Interviewer: What is the target, and where is the site?

Designer: It is a bacterial plasmid stabilization protein. The site is a mostly helical surface that mixes leucines with polar and acidic side chains.

Interviewer: The target sequence is MTYDIRLREEAENDLTEASLWYQQQQSGLGHEFLDEVLSLLQSIQDRPLSYPIIYRETRRALTSRFPFCVFYQIQSGSIIIFAVMHASRAPHSWRDRT

The starting binder, an antibody Fv, is VH: QVQLVQSGAEVKKPGASVKVSCKASGYTFKFYFYHWVRQAPGQGLEWMGYIFDLFKLTKYNEKFKGKATMTSDTSASTAYMELSSLRSDDTAVYYCARSLYQSGKYLTYWGQGTTVTVSS VL: DIVMTQSPSTLSASVGDRVTITCKASQSIKNMLAWYQQKPGKAPKLLISDAKNLQSGVPSRFSGSGSGTEFTLTISSLQPDDFATYFCQQFNPNLLTFGQGTKLEIK

Co-folded model of the target and the binder:
Amino acid sequence: MTYDIRLREEAENDLTEASLWYQQQQSGLGHEFLDEVLSLLQSIQDRPLSYPIIYRETRRALTSRFPFCVFYQIQSGSIIIFAVMHASRAPHSWRDRT
Amino acid sequence: QVQLVQSGAEVKKPGASVKVSCKASGYTFKFYFYHWVRQAPGQGLEWMGYIFDLFKLTKYNEKFKGKATMTSDTSASTAYMELSSLRSDDTAVYYCARSLYQSGKYLTYWGQGTTVTVSS
Amino acid sequence: DIVMTQSPSTLSASVGDRVTITCKASQSIKNMLAWYQQKPGKAPKLLISDAKNLQSGVPSRFSGSGSGTEFTLTISSLQPDDFATYFCQQFNPNLLTFGQGTKLEIK
């Protein structure tokens, strides 16, 4: 079964902000960060139930090279990505978006 | 499903210009590279350059500097390529294609192509 | 600039044949090579990335090999659907370059 994957506006902004920050740290690093997150989104689309539920219906997937979490829910045949945050962020930062 | 839908065929006279569009489906348009590749009749594929929307970065094959201008419209999820000062040898099919940044920039998704014909 | 040279330019073969198409780079490109299939009137389709990595949905009769300067695309048992033109493509940070193409004709 193939789910549609959608980024909520807040998650798209999360990606934009983090990518710009990494690019400022080193030329090309923003692109590398984006590539890793986008590849993880593909993995989520391929296997949406393979990542653990960590709060109510929210699942979390981790990037490997970068210390980021992707938070998502599965809703009626769609995967909704609602947050992409640094692993050190407090839980309320993404819970308020649920 | 990723789809790249290009604008329709164009017939132009020498000296005119043309702007080809490439509309991407999905909410992630700004996070990918959009390449332009031309194929003259009976010929192979020739890479022209790319644009990366989020950073508005362009890279041109030197052969096409001054001939091609690549732009994008984030809100429309559309990449554009404008060809100026058209000559008959600009007659070709022009493809847009999408890639990631990583080394090996492989063109995973392609538009259907736009035929540009330049004739007097 | 890296020149990609394909051989043969045209290849005629029968259904069931094993065919091999070669791509040679003018200097080492490590494993940074892709293979594309293009049918008449259609956009190219990516078959193989990183010299050997078969793309999703591509039949297992397609395989790639090589590294450095010499690469091959092999079709182990040619099918009627494989009639097409094949292109190799190398990547470097500044330029993407395609080979001239190999037209595979089925007898």
């Amino acid at each position: 079964m193939t789910y549609d994957i959608r980024l909520r506006e807040e998650a798209e902004n999360d990606l934009t902000e983090a990518s710009l920050w990494y690019q400022q740290q080193q030329s090309g690093l923003g692109h590398e960060f984006l590539d890793e997150v986008l590849s993880l989104l593909q993995s989520i689309q391929d296997r949406p139930l393979s990542y653990p539920i960590i709060y109510r219906e929210t699942r979390r997937a981790l990037t490997s090279r970068f210390p980021f979490c992707v938070f998502y829910q599965i809703q009626s045949g769609s995967i909704i990505i609602f947050a992409v945050m640094h692993a050190s962020r407090a839980p309320h930062s993404w819970r308020d978006r649920t | 499903q990723v789809q790249l839908v290009q604008s329709g065929a164009e017939v132009k006279k020498p000296g005119a210009s043309v702007k080809v569009s490439c509309k991407a489906s999905g909410y992630t348009f700004k996070f990918y590279f959009y390449h332009w590749v031309r194929q003259a009749p009976g010929q192979g594929l020739e890479w022209m350059g790319y644009i990366f929307d989020l950073f508005k970065l362009t890279k041109y094959n030197e052969k096409f500097k001054g001939k091609a201008t690549m732009t994008s419209d984030t809100s429309a999820s559309t990449a554009y390529m404008e060809l100026s000062s058209l000559r008959s040898d600009d007659t070709a099919v022009y493809y847009c294609a999408r890639s990631l940044y990583q080394s090996g920039k492989y063109l995973t998704y392609w538009g259907q192509g736009t035929t540009v014909t330049v004739s007097s | 600039d890296i020149v990609m040279t394909q051989s043969p330019s045209t290849l005629s073969a029968s259904v069931g044949d094993r065919v091999t198409i070669t791509c040679k780079a003018s200097q080492s490109i490590k494993n940074m090579l892709a293979w594309y299939q293009q049918k008449p009137g259609k956009a190219p389709k990516l078959l193989i990335s990183d010299a050997k990595n078969l793309q999703s949905g591509v039949p297992s009769r397609f395989s790639g090999s090589g590294s450095g300067t010499e690469f091959t695309l092999t079709i182990s048992s040619l099918q009627p659907d494989d009639f097409a033109t094949y292109f190799c493509q190398q990547f470097n940070p500044n330029l993407l370059t395609f080979g001239q193409g190999t037209k595979l004709e089925i007898k």

What kind of evidence do we have?

Designer: None of these binders has been made or tested, so all structures and binding effects are predictions. Numbering is sequential along each chain and follows no antibody scheme.

Interviewer: Do heavy T28S and S103K weaken the interaction with the target?

Designer: No, the predicted interaction tightens. In CDR-H1, heavy T28 rests against target L7, while the smaller serine only grazes target L7 and E12. In CDR-H3, heavy S103 has no lasting contact, and lysine just reaches target D35 and S39. A positive charge near that aspartate may help, but neither substitution is seen alone. Both carry forward as the running best.

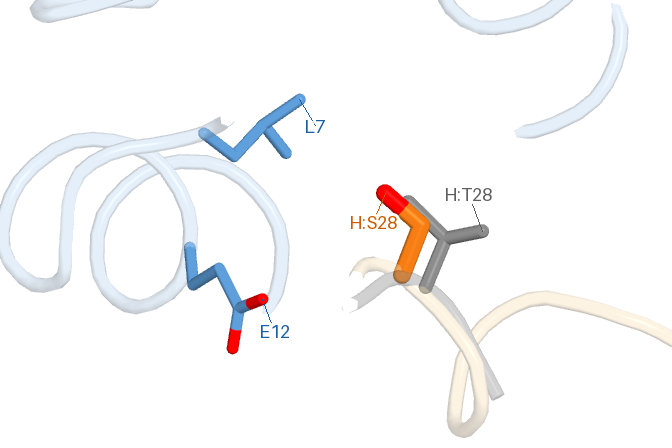
Heavy T28S beside target L7 and E12, with the old side chain gray, the new one orange and target residues blue. Here and below, any dashes link polar atoms that lie close in one sampled model; the text follows the consensus of the predictions, so the two can differ.

Interviewer: Assume heavy L54M and F55D are introduced. Is binding predicted to drop?

Designer: No, it is predicted to stay level. In CDR-H2, methionine at heavy 54 settles against target T16, S19 and L34, which leucine only skims. Aspartate at heavy 55 gives up the ring's packing against target L20, Q23 and H31, keeping a faint touch on the histidine. Gain and loss may cancel. Neither substitution is kept.

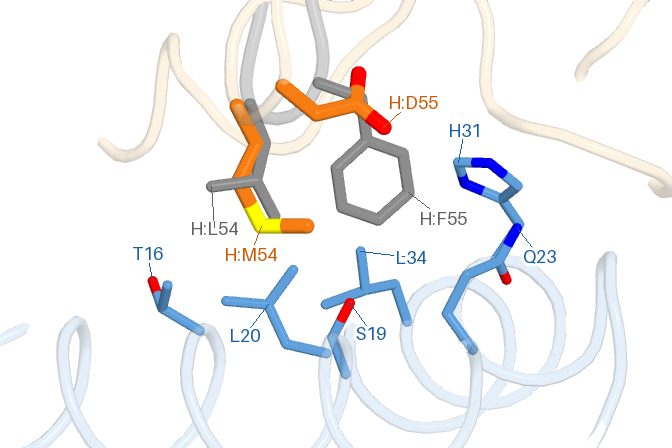
Heavy L54M and F55D with target T16, S19, L20, Q23, H31 and L34.

Interviewer: Do heavy L57S and K103H compromise recognition of the target?

Designer: No, modelled recognition is essentially unaffected. Heavy 57, in CDR-H2, brushes target H31 as either residue, while histidine at heavy 103 loses the faint contacts with target D35 and S39. Elsewhere, packing grows around target S19, L20 and G30 and recedes at target E32 and L38, perhaps an even trade. The running best stays.

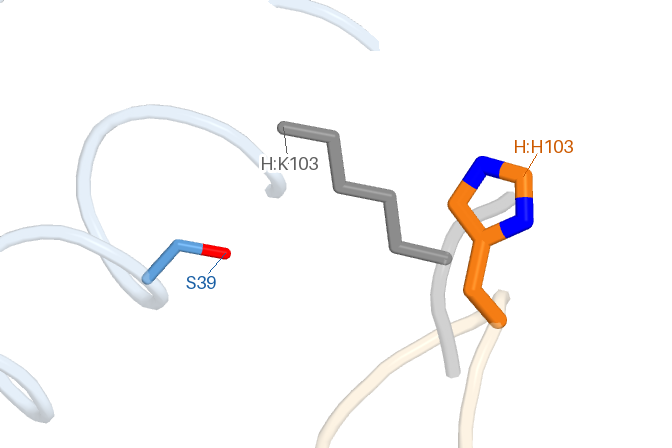
Heavy K103H with target S39.

Interviewer: Is the heavy Y101K design a stronger or weaker binder than the running best?

Designer: Stronger, by prediction. This CDR-H3 tyrosine lies against target H31 and E32, with a backbone hydrogen bond to target D35. Lysine instead runs along target D35, L38 and S39 and hydrogen-bonds to the serine. Its long, positively tipped chain plausibly suits a leucine bordered by an acid. Heavy S28 also gains a hydrogen bond to target E12, though heavy Y32 leaves target L38. Heavy Y101K carries forward.

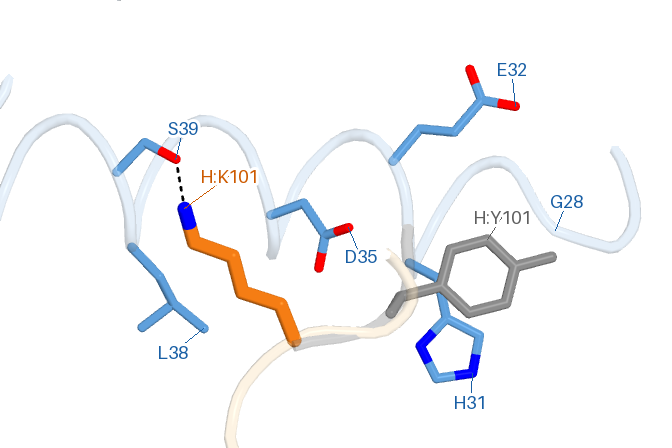
Heavy Y101K with target H31, E32, D35, L38 and S39.

Interviewer: Do heavy Q102R and light L95P make the binder stick better?

Designer: No, they make predicted binding worse. Heavy Q102, in CDR-H3, sits against target H31 and hydrogen-bonds through its backbone to target D35. Arginine keeps the packing but loses the bond, which may be the cost. Light 95, in CDR-L3, has no stable contact either way. Both substitutions are dropped.

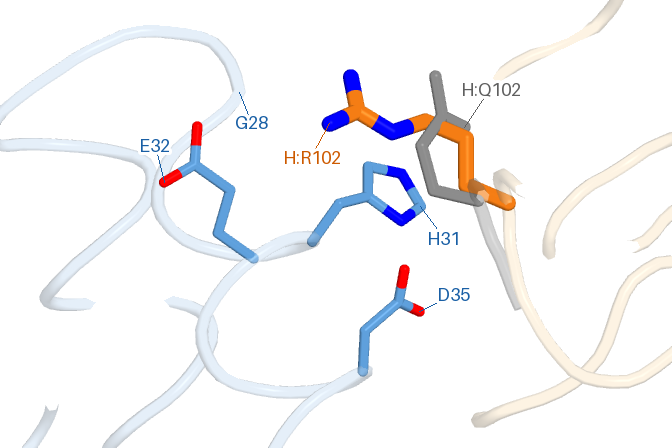
Heavy Q102R with target G28, H31, E32 and D35.

Interviewer: Tell me if heavy Q102R with light M32N compromises binding.

Designer: Yes, computed binding is badly compromised. The arginine trades the backbone bond for a salt bridge to target D35, hydrogen-bonds to target H31 and reaches target L34. However, heavy K101 lets go of target S39, and heavy L100 of target L38. Light 32, in CDR-L1, stays off the target. Attractive new contacts apparently need not repay what their neighbours lose, and the pair is discarded.

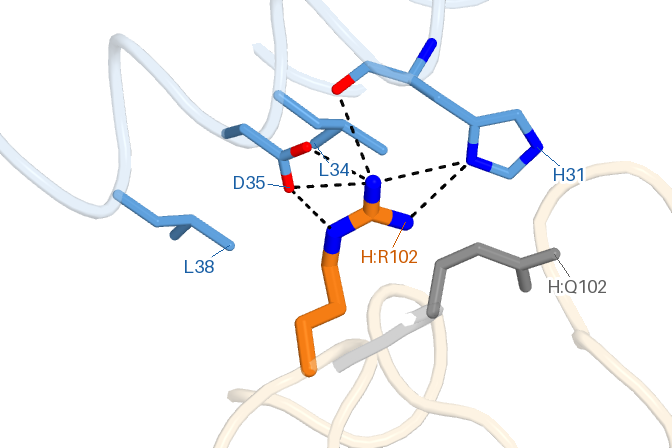
Heavy Q102R with target H31, L34, D35 and L38, the old binder laid onto the new pose.

Interviewer: Do heavy Q102R and K103R weaken the interaction?

Designer: Yes, they are predicted to weaken it. In the running best, the backbones of heavy Q102 and K103 both hydrogen-bond to target D35. Neither bond survives: heavy R102 still meets target H31, and heavy R103 only skims target E32 and D35. Positive charge near those acids seems no replacement for a well-placed backbone. Neither is kept.

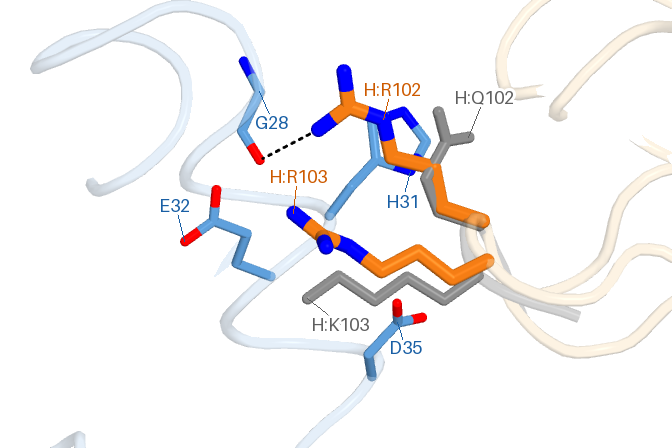
Heavy Q102R and K103R with target G28, H31, E32 and D35.

Interviewer: Assume heavy Q102R is introduced alone. Is binding predicted to drop?

Designer: Yes, it is predicted to drop sharply. Contact with target H31 remains, but heavy 102 and the unchanged heavy K103 both lose their backbone bonds to target D35. Here the arginine alone is responsible, probably by shifting the loop. The running best stands.

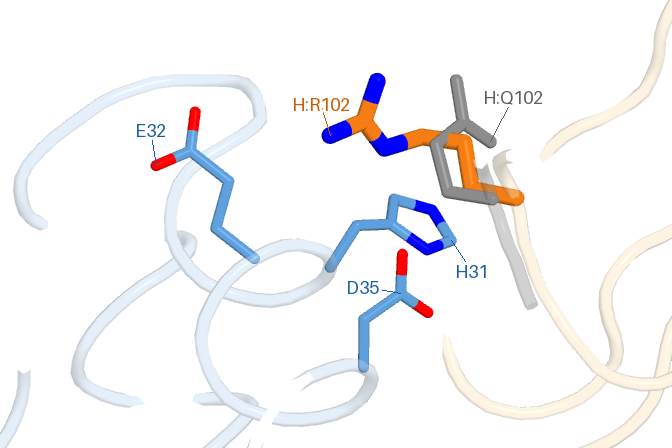
Heavy Q102R with target H31, E32 and D35.

Interviewer: Do heavy L100V and K101D compromise recognition?

Designer: Yes, predicted recognition suffers severely. In CDR-H3, the shorter valine loses leucine's contact with target L38. Aspartate gives up lysine's hold on target L38 and S39 and hardly meets target D35, whose like charge may repel it. Heavy K103 also loses its backbone bond there. The blame cannot be divided, and both are dropped.

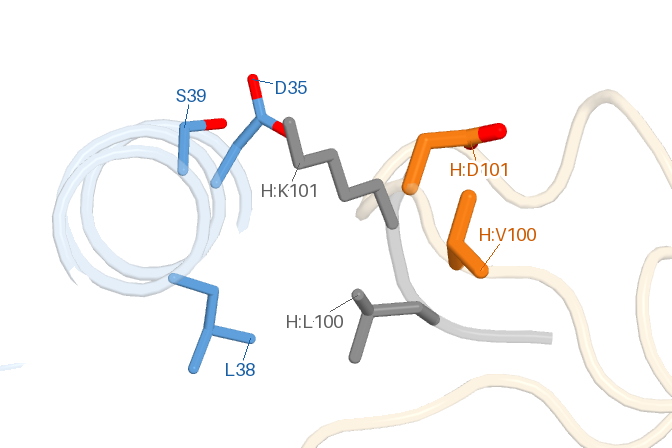
Heavy L100V and K101D with target D35, L38 and S39.

Interviewer: Is the design with heavy L57E and Q102R stronger or weaker than the running best?

Designer: It is predicted to be stronger. Where heavy L57 only grazes target Q23 and H31, glutamate lies against the histidine and hydrogen-bonds to it. Heavy R102 also rests on target H31, and now retains the backbone bond to target D35. Since heavy Q102R alone fares so poorly, the glutamate makes the difference, perhaps by steadying the histidine or balancing the arginine's charge. Whether it helps without the arginine is unknown. Both carry forward.

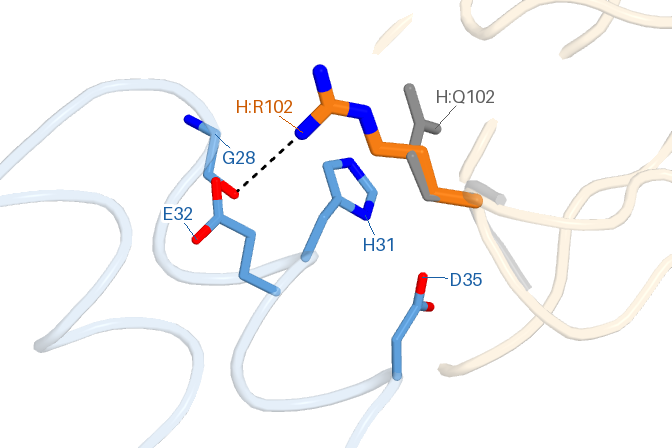
Heavy Q102R with target G28, H31, E32 and D35.

Interviewer: Do heavy E57S and R102W make the binder stick better?

Designer: No, modelled binding becomes far worse. Serine loses the hydrogen bond to target H31. Tryptophan leaves target H31 and D35 for target L38 and L41, while heavy K101 loses its grip on target D35, L38 and S39. The bulky ring may displace the lysine by occupying that hydrophobic patch, although the serine could share the blame. Neither is kept.

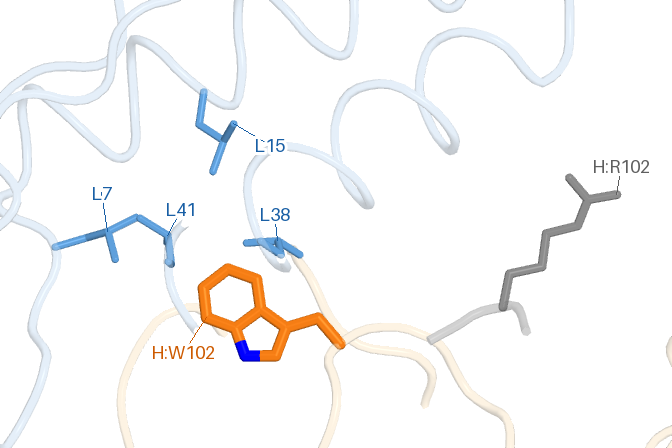
Heavy R102W with target L7, L15, L38 and L41, the old binder laid onto the new pose.

Interviewer: Tell me if light K30S compromises binding.

Designer: No, predicted binding is intact. Neither residue at this CDR-L1 position makes a lasting target contact, so the lost charge probably matters little. The running best is unchanged.

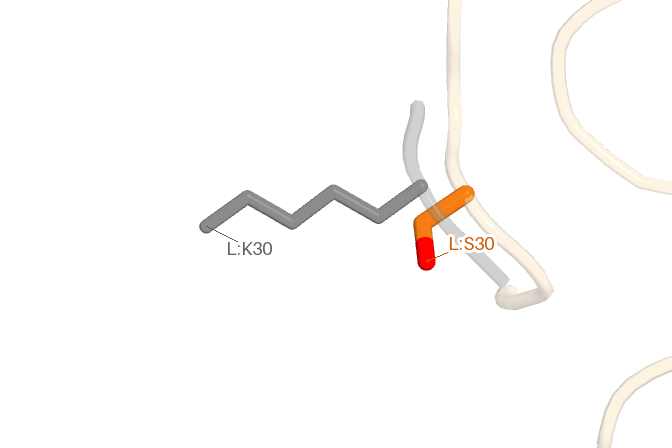
Light K30S, with no target residue close enough to draw.

Interviewer: Do light F91Y and P93S weaken the interaction?

Designer: No, the computed interaction is essentially unaffected. They add hydroxyls and remove a rigid proline in CDR-L3, but neither position engages the target before or after. They are not carried forward.

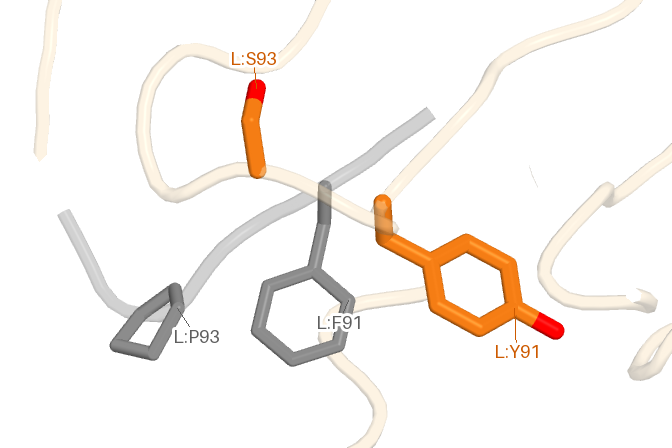
Light F91Y and P93S, with no target residue close enough to draw.

Interviewer: Assume light P93S comes alone. Is binding predicted to drop?

Designer: No, it is predicted to stay level. Serine, like proline, stays off the target, which suggests that the previous pair hides no large opposing effects. The running best keeps its proline.

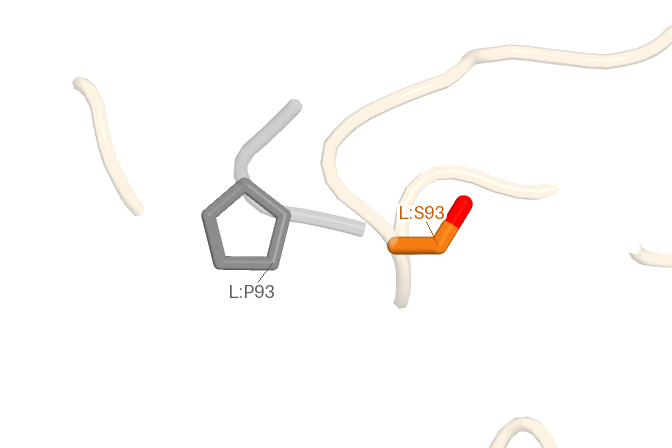
Light P93S, the old binder laid onto the new pose, with no target residue close enough to draw.

Interviewer: Do heavy D53A and K105P compromise recognition?

Designer: Yes, recognition is predicted to suffer. Neither heavy 53 in CDR-H2 nor heavy 105 in CDR-H3 holds the target in either form, so direct contacts do not explain it. Yet heavy K101 comes off target L38, and heavy R102 and K103 lose their backbone bonds to target D35. Either substitution might reshape the loops, proline by restricting the backbone or alanine by removing polar support. Both are dropped.

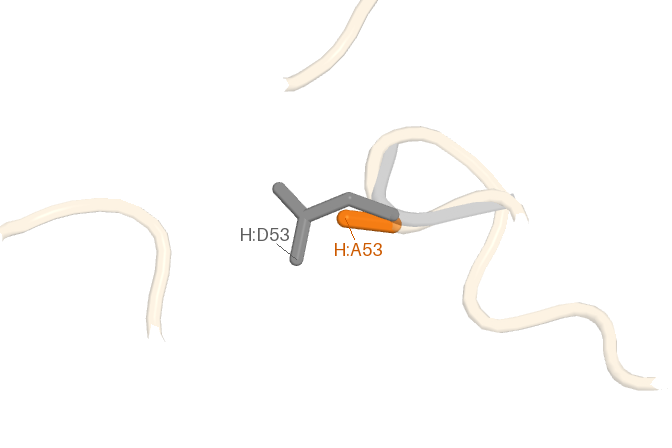
Heavy D53A, with no target residue close enough to draw.

Interviewer: Is the design with heavy F31Q and E57K stronger or weaker than the running best?

Designer: Far weaker, by prediction. In the running best, heavy F31 in CDR-H1 nestles among target E12, L15, T16 and L34, and heavy E57 hydrogen-bonds to target H31. The new design cannot be placed reliably on the target, so its contacts are unknown. Losing the ring and reversing the charge are both plausible causes. Neither is kept.

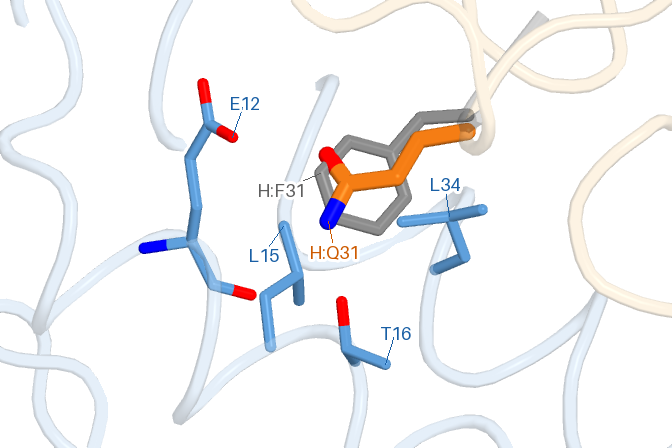
Heavy F31Q with target E12, L15, T16 and L34, the variant laid onto the earlier design's pose.

Interviewer: Which design is best overall?

Designer: The one carrying heavy T28S, L57E, Y101K, Q102R and S103K, with the light chain unchanged. It is predicted to bind far better than the start, and its interface is modelled with confidence.

Its sequence is VH: QVQLVQSGAEVKKPGASVKVSCKASGYSFKFYFYHWVRQAPGQGLEWMGYIFDLFKETKYNEKFKGKATMTSDTSASTAYMELSSLRSDDTAVYYCARSLKRKGKYLTYWGQGTTVTVSS VL: DIVMTQSPSTLSASVGDRVTITCKASQSIKNMLAWYQQKPGKAPKLLISDAKNLQSGVPSRFSGSGSGTEFTLTISSLQPDDFATYFCQQFNPNLLTFGQGTKLEIK

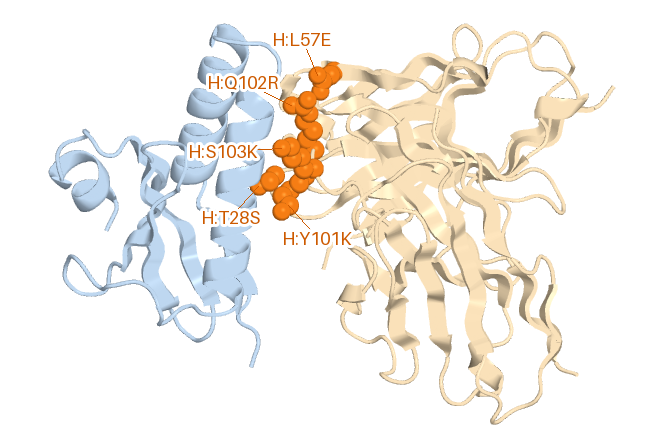
The final complex, with the target pale blue, the binder pale orange and side chains that differ from the start as orange spheres.

Interviewer: What does this target want from a binder?

Designer: The predictions favor a heavy-chain interface with a hydrophobic centre. Heavy F31 covers target L15 and L34, heavy F33, F52 and F55 gather around target H31, and heavy L54 meets target L20. Polar partners surround it: heavy S28 for target E12, heavy K30 for target T16, and glutamate at heavy 57 for target H31. In CDR-H3, they favor lysine at heavy 101, spanning target D35, L38 and S39, and a loop shape that offers the backbones of heavy 102 and 103 to target D35.

They disfavor arginine at heavy 102 unless glutamate at heavy 57 accompanies it. From paired substitutions, and so less certainly, they also warn against an acid at heavy 101, tryptophan at heavy 102, losing the ring at heavy 31, a positive charge at heavy 57, and disturbing heavy 53 and 105. No light-chain substitution here yields a design predicted to beat the running best.